The target is the crossover junction endodeoxyribonuclease RuvC from Pseudomonadota.

Target sequence: MAAPIRILGLDPGLRKTGWGIILSEGSKLGFVACGCVESDEKRTLAERLRQLHDGLAGVIAAWTPDEAAVEETFVNRDPQSALKLGQARGIALVVPALAGLSVAEYAANLVKKTVVGVGHADKKQVQMMIRVLLPKAETTSADAADALAVAICHAQHRGMRNLAVQMRAGGSPV

Starting nanobody, numbered sequentially along the chain: DVQLVESGGGLVQPGGSLRLSCAASESIAGVLVMAWYRQGPGEQRELVAVILTDGTTDYADSVKGRFTISRDNAKNMVYLLMSNLRPEDTAVYYCNRNAGDPWGQGTQVTVSS

The two are predicted to dock like this:
Amino acid sequence: MAAPIRILGLDPGLRKTGWGIILSEGSKLGFVACGCVESDEKRTLAERLRQLHDGLAGVIAAWTPDEAAVEETFVNRDPQSALKLGQARGIALVVPALAGLSVAEYAANLVKKTVVGVGHADKKQVQMMIRVLLPKAETTSADAADALAVAICHAQHRGMRNLAVQMRAGGSPV
Amino acid sequence: DVQLVESGGGLVQPGGSLRLSCAASESIAGVLVMAWYRQGPGEQRELVAVILTDGTTDYADSVKGRFTISRDNAKNMVYLLMSNLRPEDTAVYYCNRNAGDPWGQGTQVTVSS
């Protein structure tokens, strides 16, 4: 019998980082909460990263997730945007790690394939599936829907990832 | 792996109707989400309709009000009733669960005057 766990999904962005928390028990999924953490465009980079850090730490304190999952990001064409996304992604990784959570990473196409069934799903198709899979979710932003999709992806894949980690810790021949 | 066989496609005039069927090789009663997808010429496969075990449905905006998805878990069948068909509905139609692999051969729907 699988124990229920709370999974925090994160969709990083410097201006807005989407977050979503689901309850996972075996094959059952439940909605817990979702939202966005924002930073003020008029502040320095360091201040904006602190705003993201404090906001995400607050989400973790309020909702007490057990595991975290973050979407992997490939480099954009615009080097400035890619750098800013990488900085925001660093915060999205380190904050749950500092709270003692395992942090898994998933490629965008895997998240979409897991949730929608096709790896190039557009945002409307992801939102459609979130409405169906998590009917109690309030779909107030695409970032929150994307973050919930990351959490669902983790729920589906965490069994194999946790086994692989346990095998390495338990004396893997490597 | 579940084998999926789509059928019921064909050539139809605009405004016409078709009923697509999907036969699964294994029980779908435990599969939370069943769905129909379509792939038009030169396009990527897109989600069209979904149905859950409890009967909850949803549809892509482009087909809402014209298409109806249903499932018969006892017969391991999923259906797509398409009405008021338009030329832009021309595509190969596939059924699957939301995990997406493997795919069947699909069934061709062509809407042409």
């Amino acid at each position: 019998m699988a124990a229920p766990i709370r999974i925090l999904g994160l969709d990083p962005g410097l201006r807005k980082t989407g977050w979503g928390i689901i309850l996972s028990e075996g094959s059952k999924l439940g909605f817990v909460a979702c939202g966005c953490v924002e930073s003020d465009e008029k502040r320095t980079l360091a201040e904006r990263l602190r705003q993201l850090h404090d906001g995400l730490a607050g989400v973790i304190a309020a909702w007490t997730p057990d595991e975290a999952a973050v979407e992997e990001t490939f480099v954009n064409r615009d080097p400035q945007s890619a750098l800013k996304l990488g900085q925001a992604r660093g915060i999205a990784l380190v904050v749950p790690a500092l709270a003692g959570l395992s942090v898994a990473e998933y490629a965008a196409n895997l998240v979409k394939k897991t949730v929608v069934g096709v790896g190039h799903a557009d945002k409307k198709q992801v939102q459609m599936m979130i409405r169906v899979l998590l009917p109690k979710a309030e779909t107030t932003s695409a970032d929150a829907a994307d973050a919930l999709a990351v959490a669902i992806c983790h729920a589906q894949h965490r069994g194999m990832r946790n086994l692989a980690v346990q095998m390495r810790a338990g004396g893997s021949p490597v | 792996d579940v084998q999926l066989v789509e059928s019921g496609g064909g050539l139809v005039q605009p405004g016409g109707s078709l009923r697509l069927s999907c036969a699964a090789s294994e029980s779908i009663a435990g599969v939370l989400v069943m769905a129909w997808y379509r792939q038009g010429p030169g396009e990527q496969r897109e989600l069209v309709a979904v149905i859950l075990t409890d009967g909850t449905t949803d549809y892509a905006d482009s087909v809402k009000g014209r298409f109806t998805i249903s499932r018969d878990n006892a017969k391991n069948m999923v259906y797509l009733l398409m009405s008021n068909l338009r030329p832009e509905d021309t595509a190969v139609y596939y059924c699957n669960r939301n995990a997406g692999d493997p795919w069947g051969q699909g069934t061709q729907v062509t809407v042409s005057s």

None of these binders has been made or assayed, so every structure and effect on binding is a computed prediction.

## Mutant 1: D101K

Asp101, in the binder's CDR3, forms a salt bridge with the target's Lys113. Is D101K a gain or a loss for binding?

Prediction: Seemingly a loss, and the starting sequence remains the working design. The mutant has no reliable modelled pose. The likely cause is that reversing the charge turns attraction to Lys113 into repulsion.

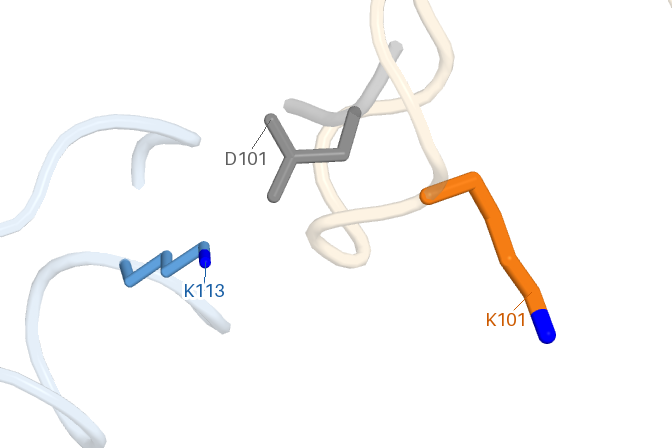
D101K near the target's Lys113, with the old side chain in gray, the new one in orange and the target in blue. In every panel, a dashed line is a polar contact in that particular model; the discussion ignores those that don't recur across predictions.

## Mutant 2: V50Q

Val50, in CDR2, rests against the target's helical Met128, Met129 and Val132. Compared with the working design, does V50Q improve binding?

Prediction: No, binding declines sharply, and the substitution is dropped. The mutant cannot be placed on the target with confidence. A longer, polar glutamine probably fits poorly against this hydrophobic patch, where its amide would shed water and find few hydrogen-bond partners.

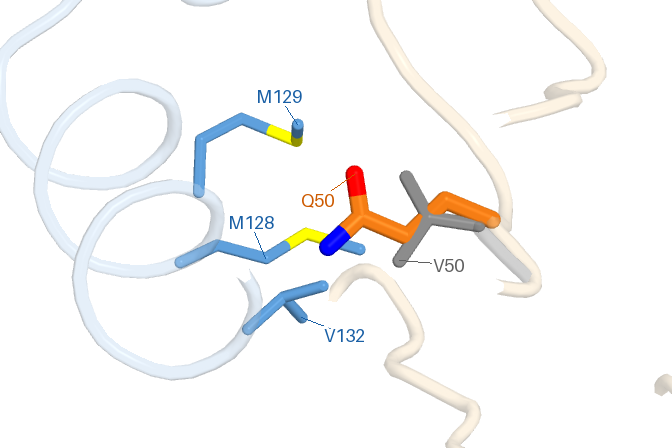
V50Q laid onto the earlier design's pose, with the target's Met128, Met129 and Val132.

## Mutant 3: T53N and A99T

Thr53, in CDR2, has no lasting contact with the target, while Ala99, in CDR3, grazes the target's Lys113. Do T53N and A99T together improve binding, or are they a liability?

Prediction: They improve binding, and both enter the working design. Asn53 still makes no consistent contact, and Thr99 lightly touches the target's Lys113, Thr114 and Gln156. Such faint contacts explain little, and because the substitutions come together, neither can be given the credit.

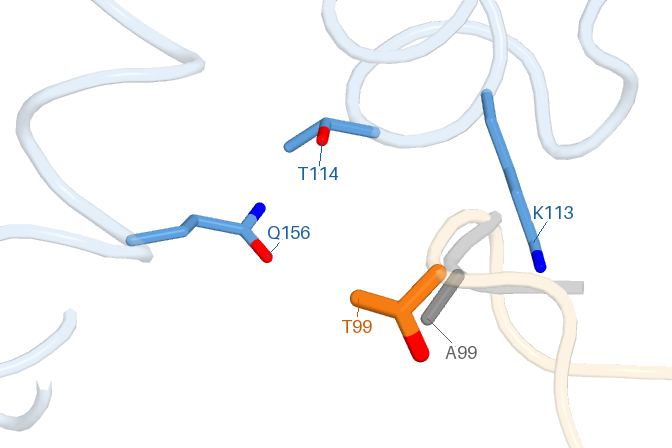
A99T with the target's Lys113, Thr114 and Gln156.

## Mutant 4: N98F

Asn98, in CDR3, hydrogen-bonds to the backbone of the target's Thr114 and Val115, and its own backbone bonds to that of Gly117. Could N98F strengthen binding?

Prediction: No, it likely reduces binding greatly, so Asn98 stays. No dependable pose emerges. Phenylalanine's side chain cannot form those hydrogen bonds, but the larger problem may be fitting a rigid ring where the two backbones come so close.

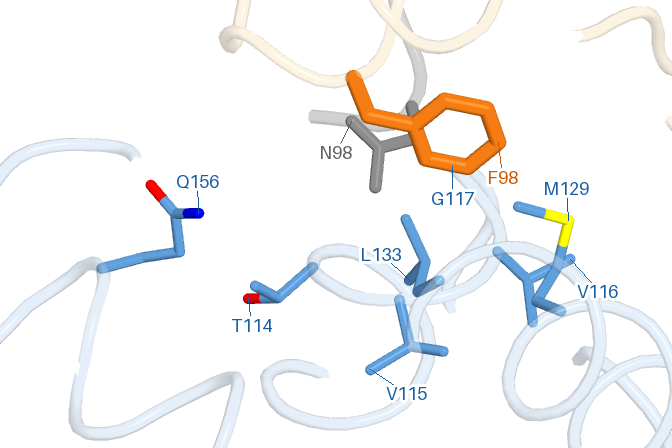
N98F with the target's Thr114 to Gly117, Met129, Leu133 and Gln156.

## Mutant 5: Y59P

Tyr59, in CDR2, only brushes the target's Met128. Would Y59P count as a gain or a loss?

Prediction: Seemingly a heavy loss, and it is discarded. The modelled placement becomes uncertain, which the loss of so light a contact hardly explains. Proline restricts the backbone and lacks an amide hydrogen, so it may distort the stretch that presents the binder's Asp58 to the target's Arg131.

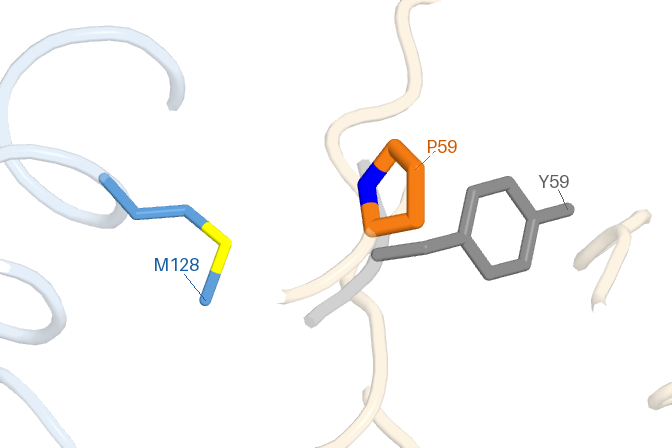
Y59P with the target's Met128.

## Mutant 6: L52M

Leu52, in CDR2, lies against the target's Val132. Does the L52M version bind better than the working design?

Prediction: No, binding declines, and Leu52 is retained. Met52 keeps the Val132 contact, but the binder's Asn98 loses its hydrogen bond to the target's Thr114 backbone. Methionine seems to add flexibility without adding an interaction, and it may shift how the binder sits.

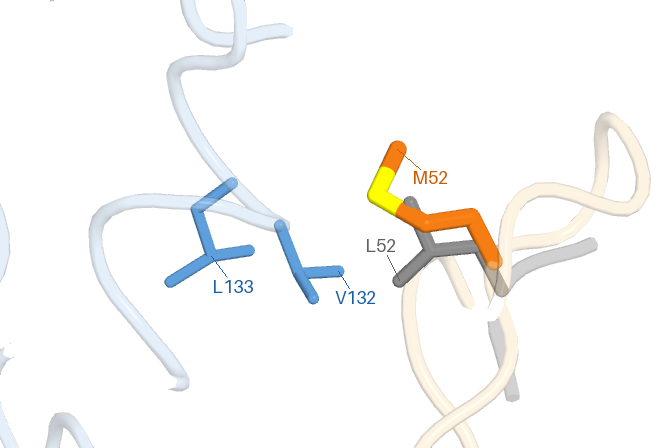
L52M with the target's Val132 and Leu133.

## Mutant 7: N98Y

The binder's Asn98 bonds to the target's backbone at Thr114, Val115 and Gly117. Is N98Y a help to binding or a liability?

Prediction: It is a liability and is not kept. Tyr98 preserves the backbone bond with Gly117, presses against Val115, Met129 and Leu133, and hydrogen-bonds to Gln156. That last bond may be why tyrosine fares less badly than phenylalanine. Even so, the added contacts apparently do not repay the cost of accommodating a ring.

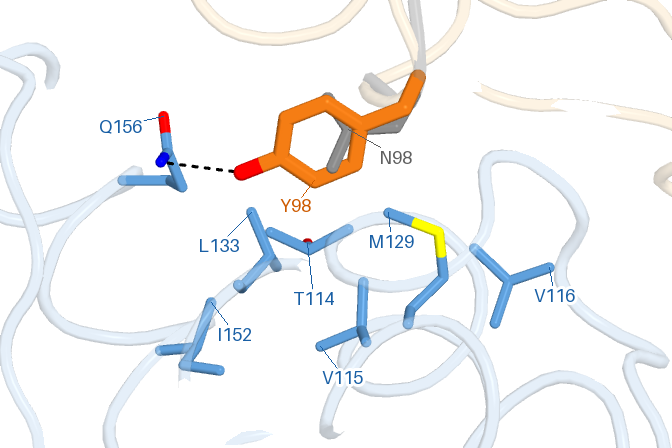
N98Y with the target's Thr114 to Val116, Met129, Leu133, Ile152 and Gln156.

## Mutant 8: N98D

The binder's Asn98 is still in place, bonded to the main chain of the target's Thr114, Val115 and Gly117. Could N98D boost binding?

Prediction: No, binding likely falls steeply, and the working design is unchanged. The mutant yields no trustworthy pose. Aspartate is about the size of asparagine, which points to charge as the cause. Its carboxylate would probably sit partly buried near backbone carbonyls, to which it cannot donate hydrogen bonds.

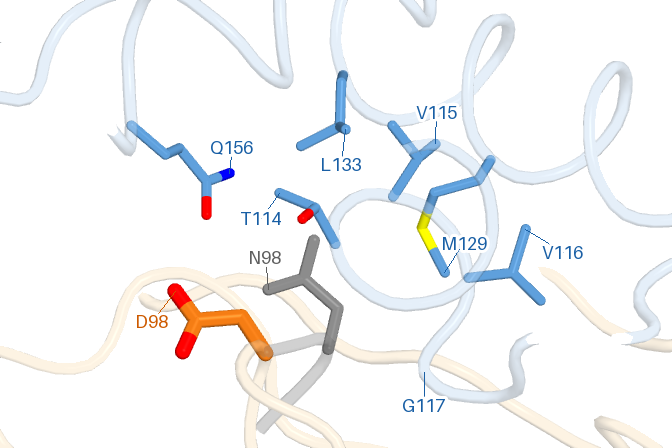
N98D with the target's Thr114 to Gly117, Met129, Leu133 and Gln156.

## Mutant 9: G100V

Gly100, in CDR3, makes glancing contact with Gly117 in a target loop. Does binding gain or lose from G100V?

Prediction: Seemingly it loses a great deal, so Gly100 stays. Where the mutant would sit is unclear. Glycine allows backbone angles that branched valine resists, so the substitution may reshape CDR3 between Asn98 and Asp101, or simply crowd the target.

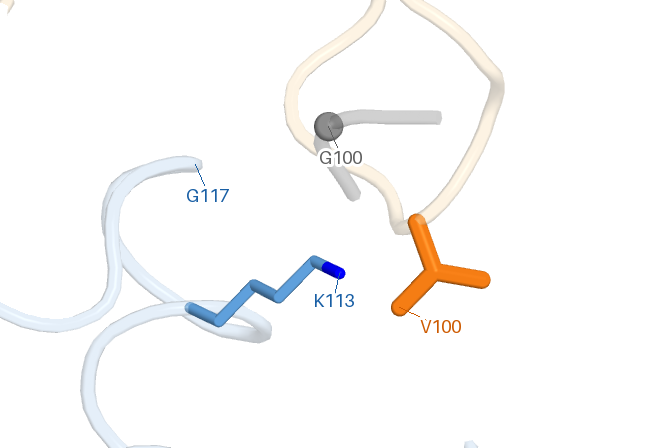
G100V laid onto the earlier design's pose, with the target's Lys113 and Gly117.

## Mutant 10: L52N

The binder's Leu52 makes a nonpolar contact with the target's Val132. Relative to the working design, does L52N improve binding?

Prediction: Yes, binding improves, and Asn52 joins the working design. It keeps the Val132 contact and adds a hydrogen bond to that residue's backbone. Elsewhere, the binder's Val33 gains contact with the target's Leu133, while Asp58 loses contact with Val132. The gain probably reflects the new bond, which neither leucine's nor methionine's side chain can donate.

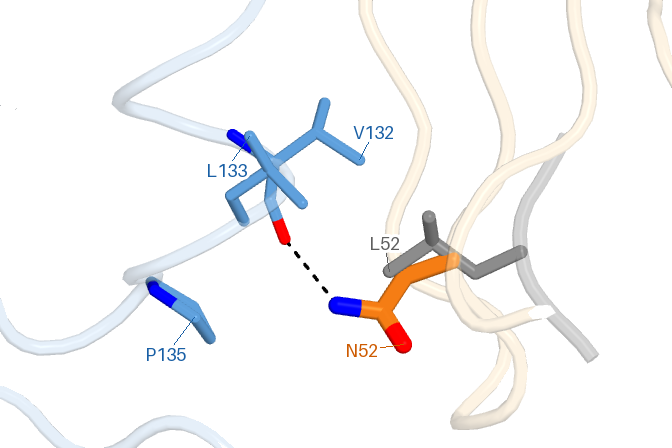
L52N with the target's Val132, Leu133 and Pro135.

## Mutant 11: T56K

Thr56, in CDR2, sits against the target's Val132. Does T56K benefit binding, or hold it back?

Prediction: It benefits binding and is carried forward. Lys56 only skims the target's Arg131, Val132 and Pro135. The contacts do not explain the gain, especially as the substitution brings a positive charge near an arginine.

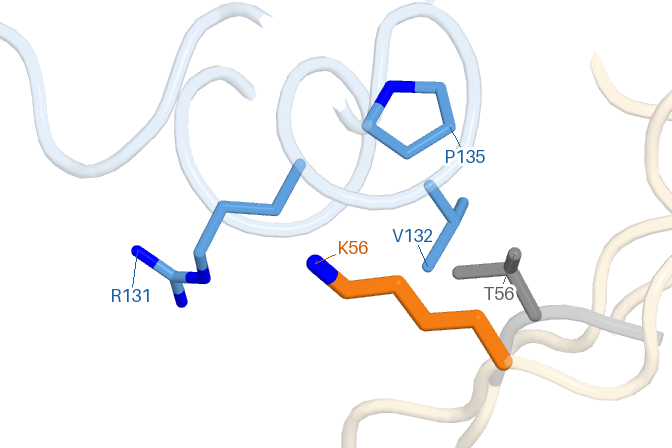
T56K with the target's Arg131, Val132 and Pro135.

## Mutant 12: G30L

Gly30, in CDR1, makes no regular contact with the target. Might G30L tighten binding?

Prediction: No, binding likely stays level, and Gly30 is kept. Leu30 just reaches Ser27 in a target loop. A hydrophobic side chain helps mainly when it is buried, and this one probably remains too exposed to matter.

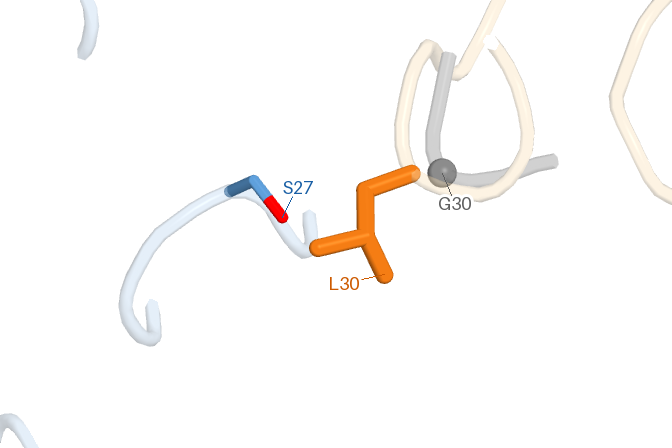
G30L with the target's Ser27.

## Mutant 13: N98G

In the current working design, Asn98 bonds to the target's backbone at Thr114 and Gly117 and leans on Met129. Is N98G a gain or a loss?

Prediction: Seemingly neither, and Asn98 remains. Gly98 keeps only the backbone bond with Gly117. The binder's Trp103 gains contact with the target's Val118, while Val33 loses Val132 and Val50 loses Met128. Asparagine's side-chain bonding thus looks dispensable here, suggesting that the aromatic and acidic mutants suffer mainly from the bulk or charge they introduce.

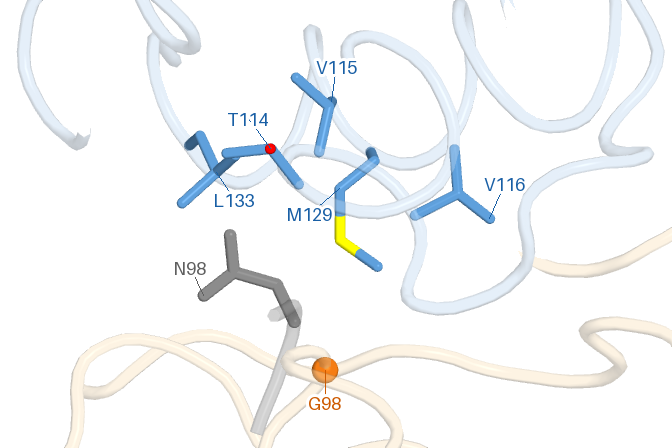
N98G with the target's Thr114 to Val116, Met129 and Leu133.

## Mutant 14: G30L and T57D

The binder's Gly30 has no stable target contact, and Thr57, in CDR2, grazes the target's Val132. Does combining G30L with T57D improve on the working design?

Prediction: No, binding is on a par, and neither is adopted. Leu30 brushes the target's Ser27, Asp57 still grazes Val132, and the binder's Lys56 settles against Arg131 and Pro135. Since G30L alone is predicted to be neutral, T57D probably does little too, as suits a position at the rim.

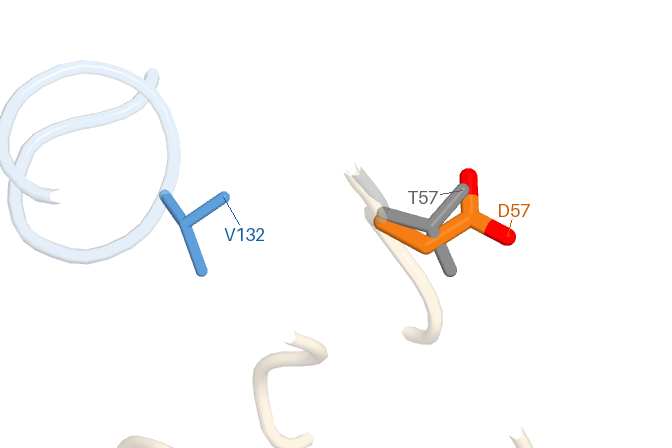
T57D with the target's Val132.

## Mutant 15: T99S

Thr99, in CDR3, lightly touches the target's Lys113, Thr114, Gly117 and Gln156. Is T99S an improvement or a liability?

Prediction: It is neutral, so Thr99 stays. Ser99 makes the same light contacts. The binder's Lys56 moves against the target's Pro135, and Val50 loses contact with Met128. Threonine's extra methyl group appears to contribute little.

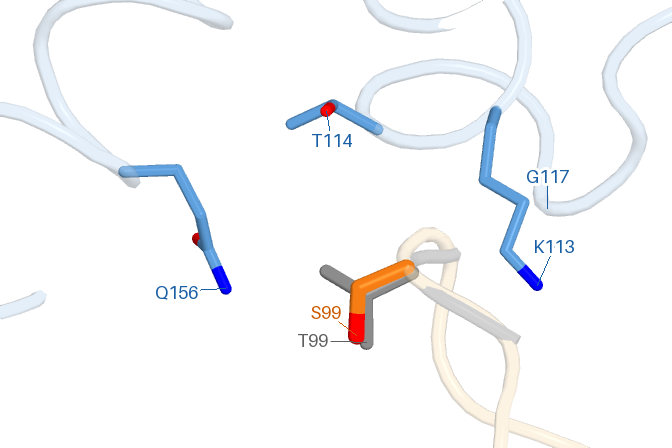
T99S with the target's Lys113, Thr114, Gly117 and Gln156.

## Mutant 16: N52R

The binder's Asn52 rests on the target's Val132 and hydrogen-bonds to its backbone. Could N52R boost binding?

Prediction: No, binding likely holds steady, and Asn52 is kept. Arg52 bonds to the backbone of Val132 and Leu133 and lies along Val132 and Pro135. The binder's Lys56 gains contact with Val132 and Pro135, while Val33 loses Val132. Asparagine and arginine may be equivalent because both reach the Val132 backbone, with arginine's extra contacts perhaps offset by the cost of immobilizing a long side chain.

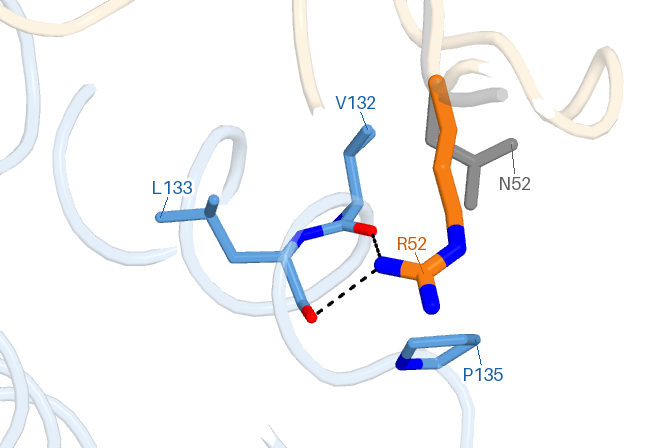
N52R with the target's Val132, Leu133 and Pro135.

## What do the predictions favor against RuvC?

The best design is mutant 11, which carries L52N, T53N, T56K and A99T. It has a confidently modelled interface and is predicted to bind far better than the starting nanobody.

Final sequence: DVQLVESGGGLVQPGGSLRLSCAASESIAGVLVMAWYRQGPGEQRELVAVINNDGKTDYADSVKGRFTISRDNAKNMVYLLMSNLRPEDTAVYYCNRNTGDPWGQGTQVTVSS

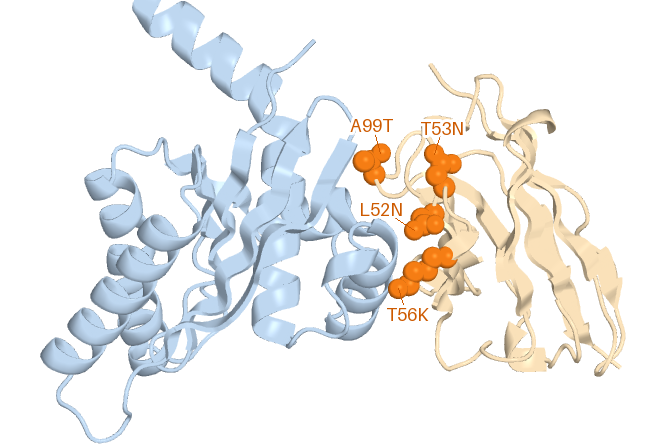
The final complex, with the target in pale blue, the binder in pale orange and the side chains that differ from the start as orange spheres.

The predictions favor a hydrophobic center. The binder's Val33, Leu47 and Val50 cover the target's helical patch of Met128, Met129, Val132 and Leu133, and Leu32 meets Leu29 and Leu133. Of these binder positions only 50 is varied, and polar glutamine fares very poorly there.

Around that center, the modelled interface relies on bonds to the target's backbone. Position 52 favors a hydrogen-bond donor that reaches Val132, either asparagine or arginine. Position 98 pairs its backbone with the target's Gly117 and favors a small, uncharged residue, asparagine or glycine. The framework's Tyr37 and Arg45 also bond to the target, at Val116 and His120.

Acidic binder residues meet the target's basic ones: Asp101 with Lys113, Asp58 with Arg131, and Asp61 with Lys124. Only the first pair is probed, and reversing the binder's charge there is predicted to weaken binding. Lysine is favored over threonine at 56 for unclear reasons, while positions 30, 57 and 99 tolerate the alternatives tried.

The predictions also argue against aromatic rings or aspartate at 98, methionine at 52, proline at 59 and valine at 100. The last two suggest that a residue with little target contact can still matter by holding its neighbors in place.